The target was the antitoxin HicB from Rhodanobacteraceae.

Target sequence: MSTHRCDRYTELGPYIAWLNKINDGEYTIVVQIADHLPECADLPFETEEQALLAADVFAHQLQQSVRGAAVGQAGL

Starting antibody Fv, with VH and VL each numbered sequentially: VH: EVQLVQSGAEVKKPGSSVKVSCKASGGPFSIYSTSWVRQAPGQGLEWMGVIDNFRGTTDYAQKFQGRVTITADESTSTAYMELSSLRSEDTAVYYCARSLMYSTGLVLAYWGQGTLVTVSS VL: NFMLTQPHSVSESPGKTVTISCTRSSGSIGSNSVQWYQQRPGSAPTTVIYRNNRRPSGVPDRFSGSIDSSSNSASLTISGLKTEDEADYYCQSYDSSLKTVVFGGGTKLTVL

Predicted starting complex, target first:
Amino acid sequence: MSTHRCDRYTELGPYIAWLNKINDGEYTIVVQIADHLPECADLPFETEEQALLAADVFAHQLQQSVRGAAVGQAGL
Amino acid sequence: EVQLVQSGAEVKKPGSSVKVSCKASGGPFSIYSTSWVRQAPGQGLEWMGVIDNFRGTTDYAQKFQGRVTITADESTSTAYMELSSLRSEDTAVYYCARSLMYSTGLVLAYWGQGTLVTVSS
Amino acid sequence: NFMLTQPHSVSESPGKTVTISCTRSSGSIGSNSVQWYQQRPGSAPTTVIYRNNRRPSGVPDRFSGSIDSSSNSASLTISGLKTEDEADYYCQSYDSSLKTVVFGGGTKLTVL
């Protein structure tokens, strides 16, 4: 099992993916966006590439959720 | 920990439709797929279809093509299965399952508690 | 388009080892991964093996899966059998040409 940090971007900004190789063909991700607790994927992916693409989708969803909450608080 | 909570049991008349919901709590929704599987009383498992929760693309089993519609709502982390033109043989427990497509095929990893749909006059 | 054939029932004593077979009717068993699901009476299925031989977190290591190309089959092996292992077991694979999931007919495991 090995873990490494990947600094990545979505169209909404930077984020960090922590990529864990559990076994051959088993990769998990932890996604971290600024000012929020890290969020984990709950199923392993088959390849590093697949895991990082899923991380981008997950990060984008989290970034949109953060934007929506901030807008609602500000009354915008 | 992933939990999939389905809507309650339903009693339906022949010719009507049913829509079953499957709400995911814990873990990411949009990076996975949702499968729907049914089980008639005393029978085995029968796969109905799958949706990619982010892209919204679907694959349906041929038997249900034209009668089943599977949808997903990212904002509520909820998938839905609607079966139309109900018949008595559609009486079954309907399960949702969090799924992932691998190069070697679809894996169903976490299952909802099931929803009994009874079709009777 | 293939079928998966399982024995209707198997039985074995507590503490012993049981193997449940899953035979693919056409094409190679190795072309698509095999999953195994446990369903206790009145309960939803749970996944005990995925991608031939991998266990989800929380599944005891006495559950194992294997593939045998010579018999064109997959096997679920349960060692140290316990009474709570009494359940129906389904194998599952994928038909890439039809883009559809294929389930076996299920095996009732009785622990005597």

The structures and binding effects described here, however plausible, were predicted rather than measured.

## Design 1: VH 103

In silico, the affinity of the VH S103->T variant declined relative to the starting design, which remained the running best. In CDR-H3, S103 had hydrogen-bonded to target E46 through both backbone and side chain. Threonine retains the hydroxyl, and its extra methyl group may have crowded this arrangement, but no reliable pose was obtained to show it.

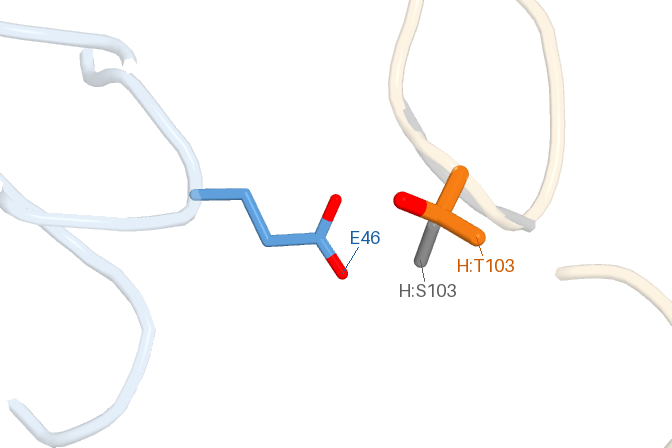
VH S103->T is overlaid on the earlier pose beside target E46, with the old side chain gray, the new one orange and the target blue. Each close-up shows one of several predicted models, with close polar atoms joined by dashes; a bond that most other predictions lack is treated as absent in the text.

## Design 2: VH 30 and 101, VL 50

For VH S30->Q + VH M101->V + VL Y50->L, the likely result was worse binding. VH S30 had hydrogen-bonded to target Q61, while VH M101 only grazed target Q50. The framework residue VL Y50 had rested against target P44 and made a hydrogen bond to target E26 that a leucine side chain cannot supply. The variant could not be placed with confidence, and no single substitution could be blamed.

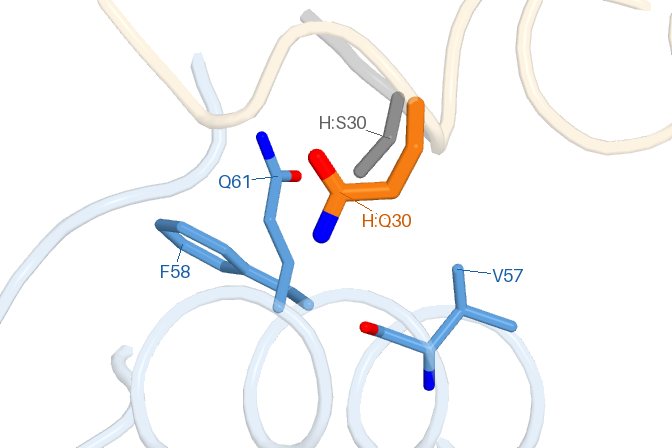
VH S30->Q is overlaid on the earlier pose near target V57, F58 and Q61.

## Design 3: VH 28 and 30

With VH P28->F + VH S30->L, the binder was predicted to grip the target more tightly than the running best did. In CDR-H1, F28 kept proline's contacts with target A41 and F58 and also reached E39 and C40. VH L30 exchanged a hydrogen bond to target Q61 for packing against V57 and Q61 on the target helix. Either residue may have helped by burying more nonpolar surface, and both were carried forward.

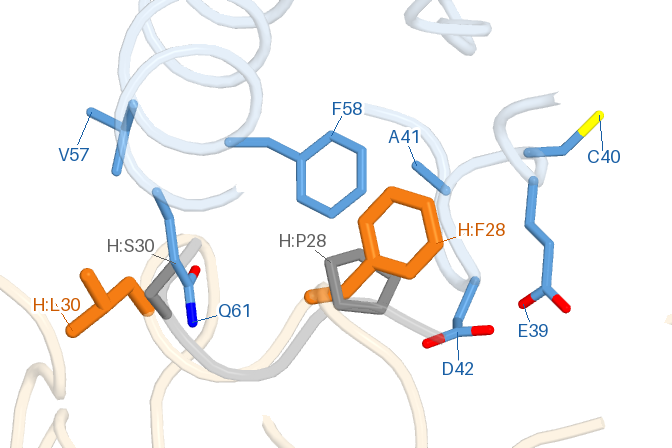
VH P28->F + VH S30->L is shown with target E39, C40, A41, V57, F58 and Q61.

## Design 4: VH 103, VL 54

Given VH S103->T + VL R54->N, the variant was expected to fall far short of the running best in binding. Besides altering the serine that bonded to target E46, it removed a CDR-L2 arginine that had packed against target E26 and formed a salt bridge with it. Disturbing both polar sites may explain the decline, although the new geometry was uncertain.

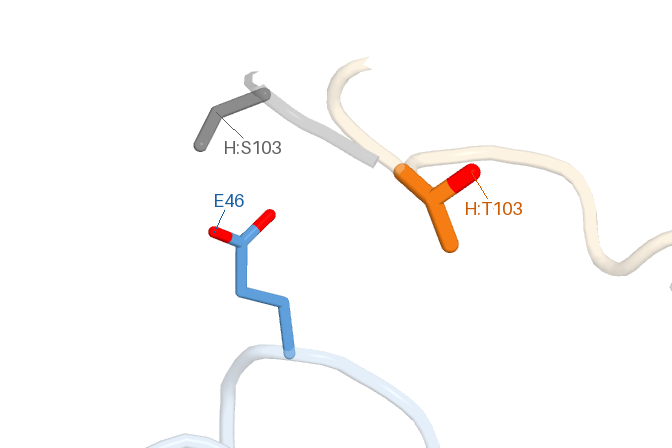
VH S103->T is superimposed on the earlier pose next to target E46.

## Design 5: VH 27 and 32

In this model, VH G27->N + VH Y32->F appeared to leave the binder far worse at binding. In CDR-H1, G27 had only brushed target F58 and Q61, whereas Y32 had hydrogen-bonded to the backbone of target D42 and L43 and packed against both and F45. Phenylalanine lacks the hydroxyl, and replacing glycine can strain a loop, but without a dependable pose both explanations stayed tentative.

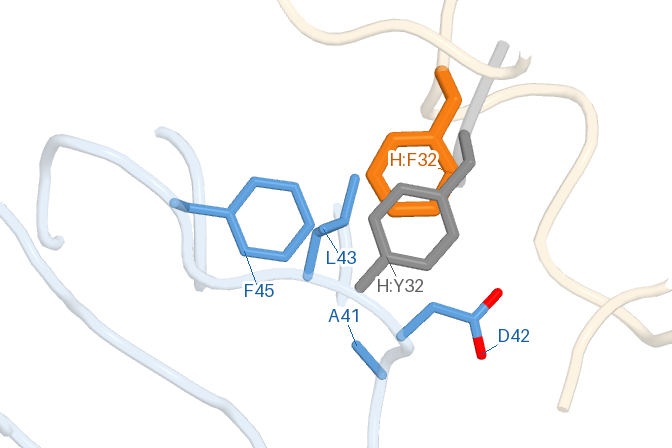
VH Y32->F is shown among target A41, D42, L43 and F45.

## Design 6: VL 54

The prediction for VL R54->I was that binding went down. Isoleucine is uncharged and could not reproduce arginine's salt bridge with target E26. That loss was a plausible cause, though the modelled complex was too uncertain to reveal any new contacts.

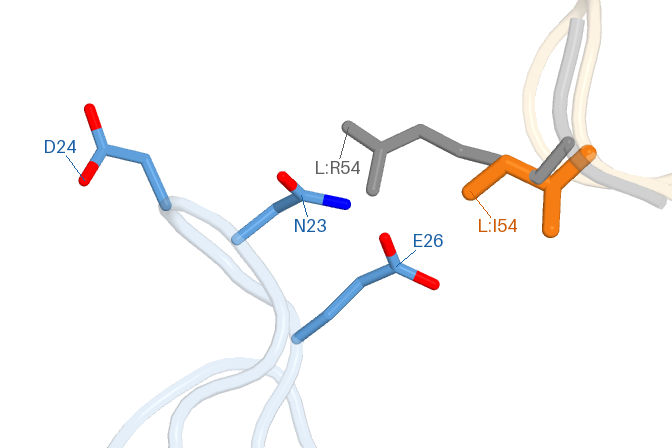
VL R54->I is shown near target N23, D24 and E26.

## Design 7: VH 109

The computed affinity of the VH A109->F variant improved greatly over the running best, and the substitution was kept. Both residues at this CDR-H3 position packed against target L43, but the ring presumably covered the leucine more fully than a methyl group could. Nearby, VH R98 gained contact with target L43 as VH L100 lost it. VH Y32 also added a hydrogen bond to target D42, and VL Y50 packed against target E26.

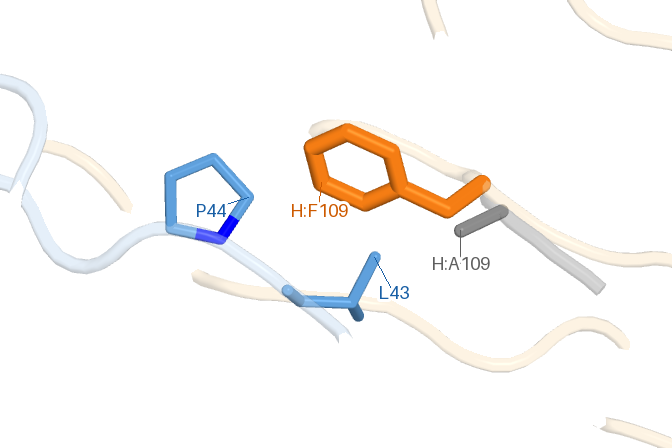
VH A109->F is shown beside target L43 and P44.

## Design 8: VH 54, VL 51

In short, VH F54->W + VL R51->L likely made binding far worse. In CDR-H2, tryptophan lay against target V57 as phenylalanine had. In CDR-L2, L51 merely touched target E26, giving up arginine's salt bridge to target E46 and hydrogen bond to the target G25 backbone. The contacts pointed toward the VL change, but a cost from the bulkier tryptophan could not be excluded.

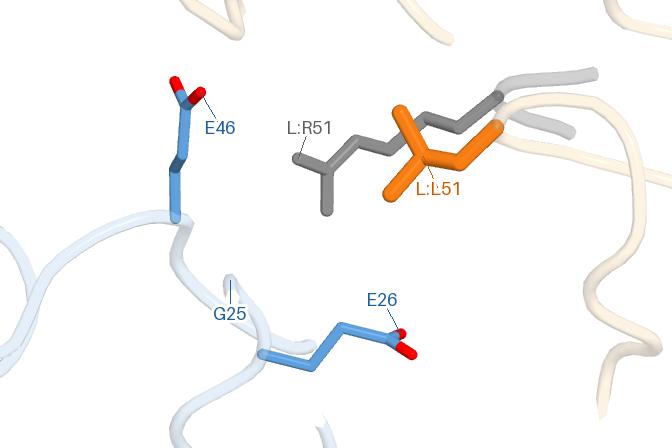
VL R51->L is shown with target G25, E26 and E46.

## Design 9: VH 109 and 110

Once VH F109->Y + VH Y110->N was introduced, the binder was predicted to hold the target more loosely than the running best did. VH Y109 still met target L43, but VH N110 lost tyrosine's packing there and found no stable partner. Target D42 also lost its contact with VH V2 and its hydrogen bonds from VH Y32, suggesting a wider loosening around this target loop.

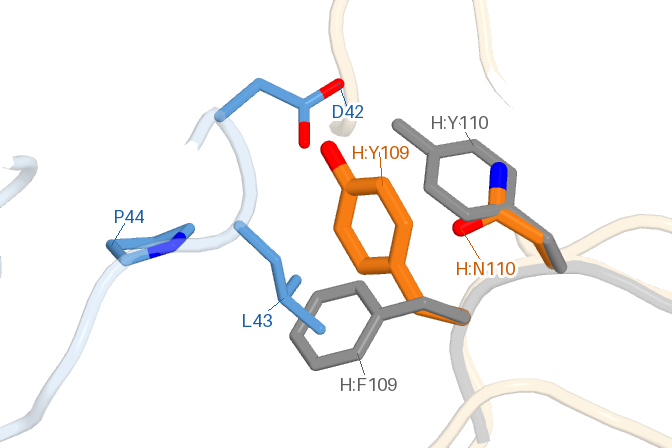
VH F109->Y + VH Y110->N is shown alongside target D42, L43 and P44.

## Design 10: VH 31 and 32, VL 50

The variant carrying VH I31->Y + VH Y32->F + VL Y50->R was expected to bind far less well than the running best. VH Y31 contacted target F45, A54, V57 and F58, as isoleucine had, while VH F32 lost tyrosine's hydrogen bonds to target D42 and L43. VL R50 replaced a hydrogen bond and packing at target E26 with a salt bridge. The missing hydroxyl may have been costly, as may crowding in CDR-H1, where L30 no longer reached target V57.

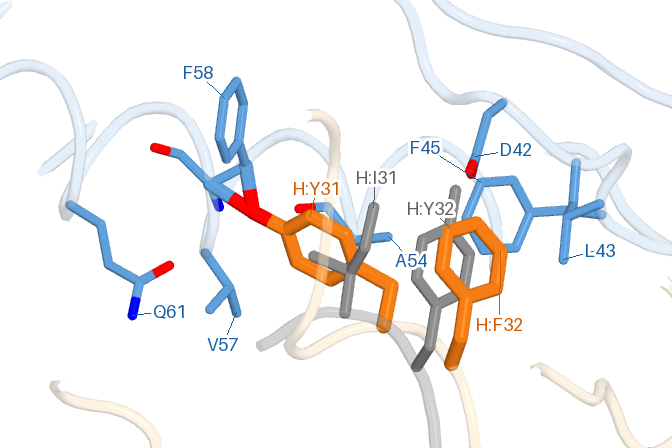
VH I31->Y + VH Y32->F is shown with target D42, L43, F45, A54, V57 and F58.

## Design 11: VH 109

As modelled, VH F109->Y alone left the binder much poorer at binding. The ring still lay against target L43, and VH L100 and Y110 even gained contacts with target L43 and D42, respectively, so the contacts did not explain the decline. One possibility was a penalty for burying a hydroxyl in nonpolar surroundings.

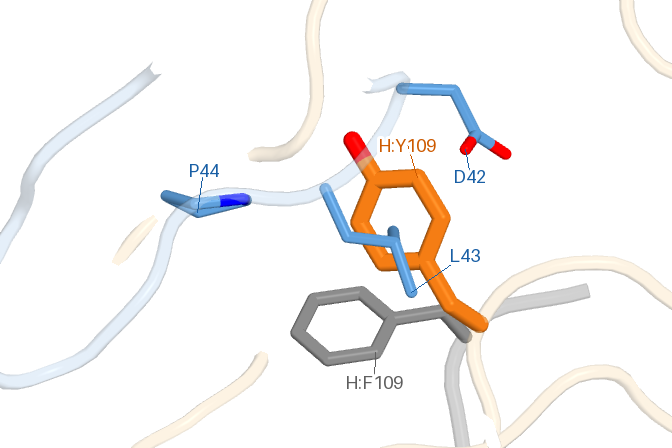
VH F109->Y is shown near target D42, L43 and P44.

## Design 12: VH 28 and 110, VL 50

For VH F28->P + VH Y110->N + VL Y50->R, predicted binding rose, and all three substitutions entered the running best. VH P28 gave up target E39 and C40, VH N110 scarcely reached target L43, and target D42 lost some contact with VH V2 and Y32. Against these losses, VL R50 formed a salt bridge with target E26, and VH L100 regained target L43. The charge pair was a plausible source of the gain, although it was never isolated and had not rescued design 10.

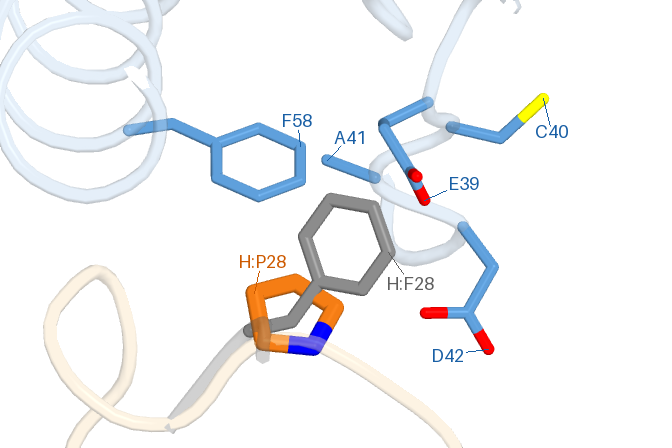
VH F28->P is shown with target E39, C40, A41, D42 and F58.

## Design 13: VH 98

In silico, the affinity of the VH R98->Y variant was on par with the running best, which was retained. This CDR-H3 position lost its salt bridge to target D42 but kept packing against target L43, while VL R50 gained contact with target P44. The salt bridge therefore seemed dispensable in this background.

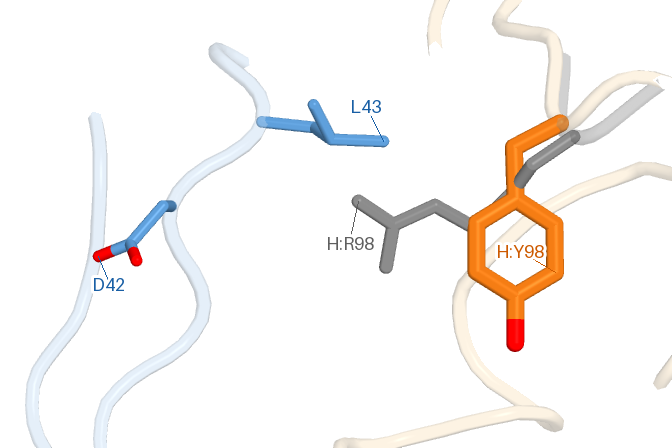
VH R98->Y is shown beside target D42 and L43.

## Design 14: VH 98, VL 54

The likely effect of VH R98->M + VL R54->Y was better binding, and this design became the running best. VH M98 lost the salt bridge to target D42 and only skimmed target L43. VL Y54 packed against target N23 in place of arginine's bonds to target D24 and E26. VL R51 shifted from target G25 and E46 to the D24 backbone and E26, against which VL R50 now also packed.

With VL R50 already pairing with target E26, the charge at VL 54 may have become redundant, which would explain the contrast with designs 4 and 6. Neither substitution could be credited alone.

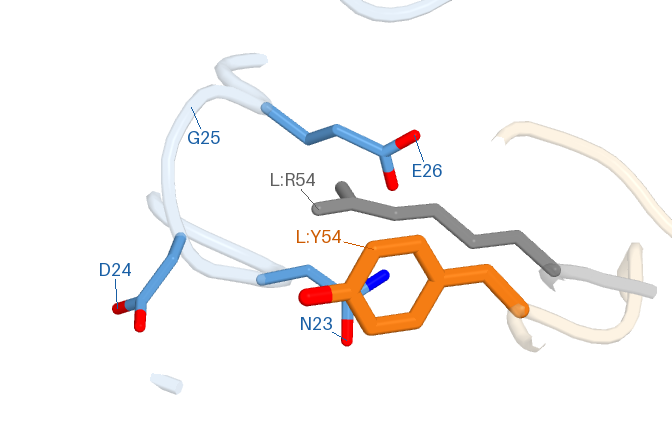
VL R54->Y is shown with target N23, D24, G25 and E26.

## Design 15: VH 110, VL 54

After VH N110->Y + VL Y54->R, the binder was predicted to grip about as tightly as the running best, and the pair was not adopted. VH Y110 hydrogen-bonded to target D42 and packed against target L43. VL R54 kept contact with target N23 and recovered its bonds to target D24 and E26, while VL R51 returned to target G25 and E46. The added polar contacts may have been offset by desolvation, or by VL R50 losing its packing against target E26.

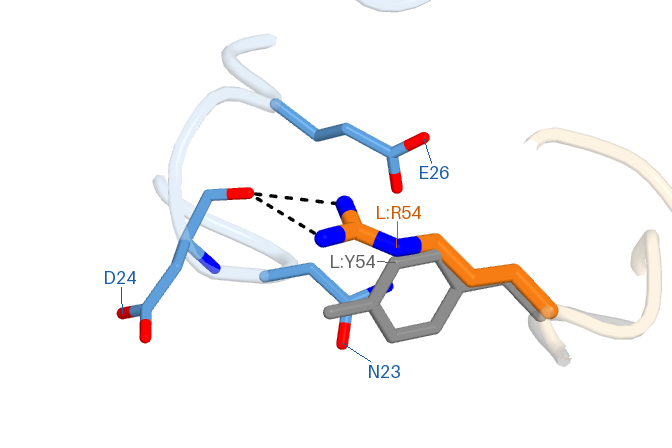
VL Y54->R is shown next to target N23, D24 and E26.

## What the predictions favored

Design 14 was the best overall, with far better predicted binding than the start and a confidently modelled interface. It carried VH S30->L + VH R98->M + VH A109->F + VH Y110->N + VL Y50->R + VL R54->Y.

Its sequence was: VH: EVQLVQSGAEVKKPGSSVKVSCKASGGPFLIYSTSWVRQAPGQGLEWMGVIDNFRGTTDYAQKFQGRVTITADESTSTAYMELSSLRSEDTAVYYCAMSLMYSTGLVLFNWGQGTLVTVSS VL: NFMLTQPHSVSESPGKTVTISCTRSSGSIGSNSVQWYQQRPGSAPTTVIRRNNYRPSGVPDRFSGSIDSSSNSASLTISGLKTEDEADYYCQSYDSSLKTVVFGGGTKLTVL

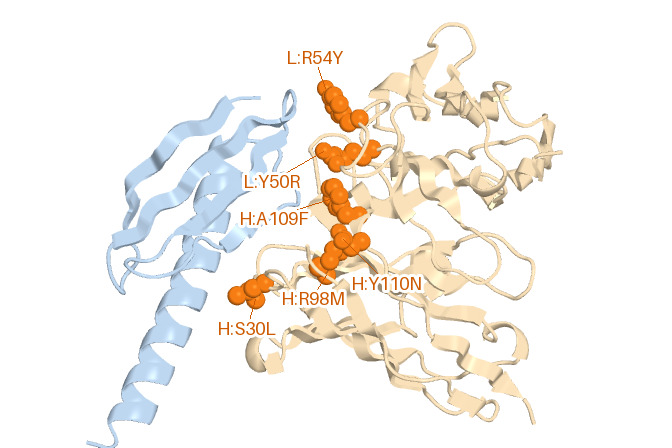
The whole final complex is shown with the target pale blue, the binder pale orange and the side chains that differ from the start as orange spheres.

The predictions favored nonpolar coverage of the target loop from L43 to F45, most clearly by phenylalanine at VH 109, with VH L100 alongside. On the target helix around V57 and F58, the preferred design placed the hydrophobic VH residues P28, L30, I31 and F54. Its polar anchors were VH Y32 and Y102 on the target loop's backbone and the small VH S103 at target E46. Positive charge near target E26 also appeared to be favored, supplied finally by VL R50 and R51, whereas a salt bridge to target D42 was not required.

The clearest things to avoid were tyrosine at VH 109, threonine at VH 103, and removal of VL R54 while VL 50 was uncharged. Designs lacking VH Y32 or VL R51 were also predicted to bind far worse, although those residues were only ever replaced together with others.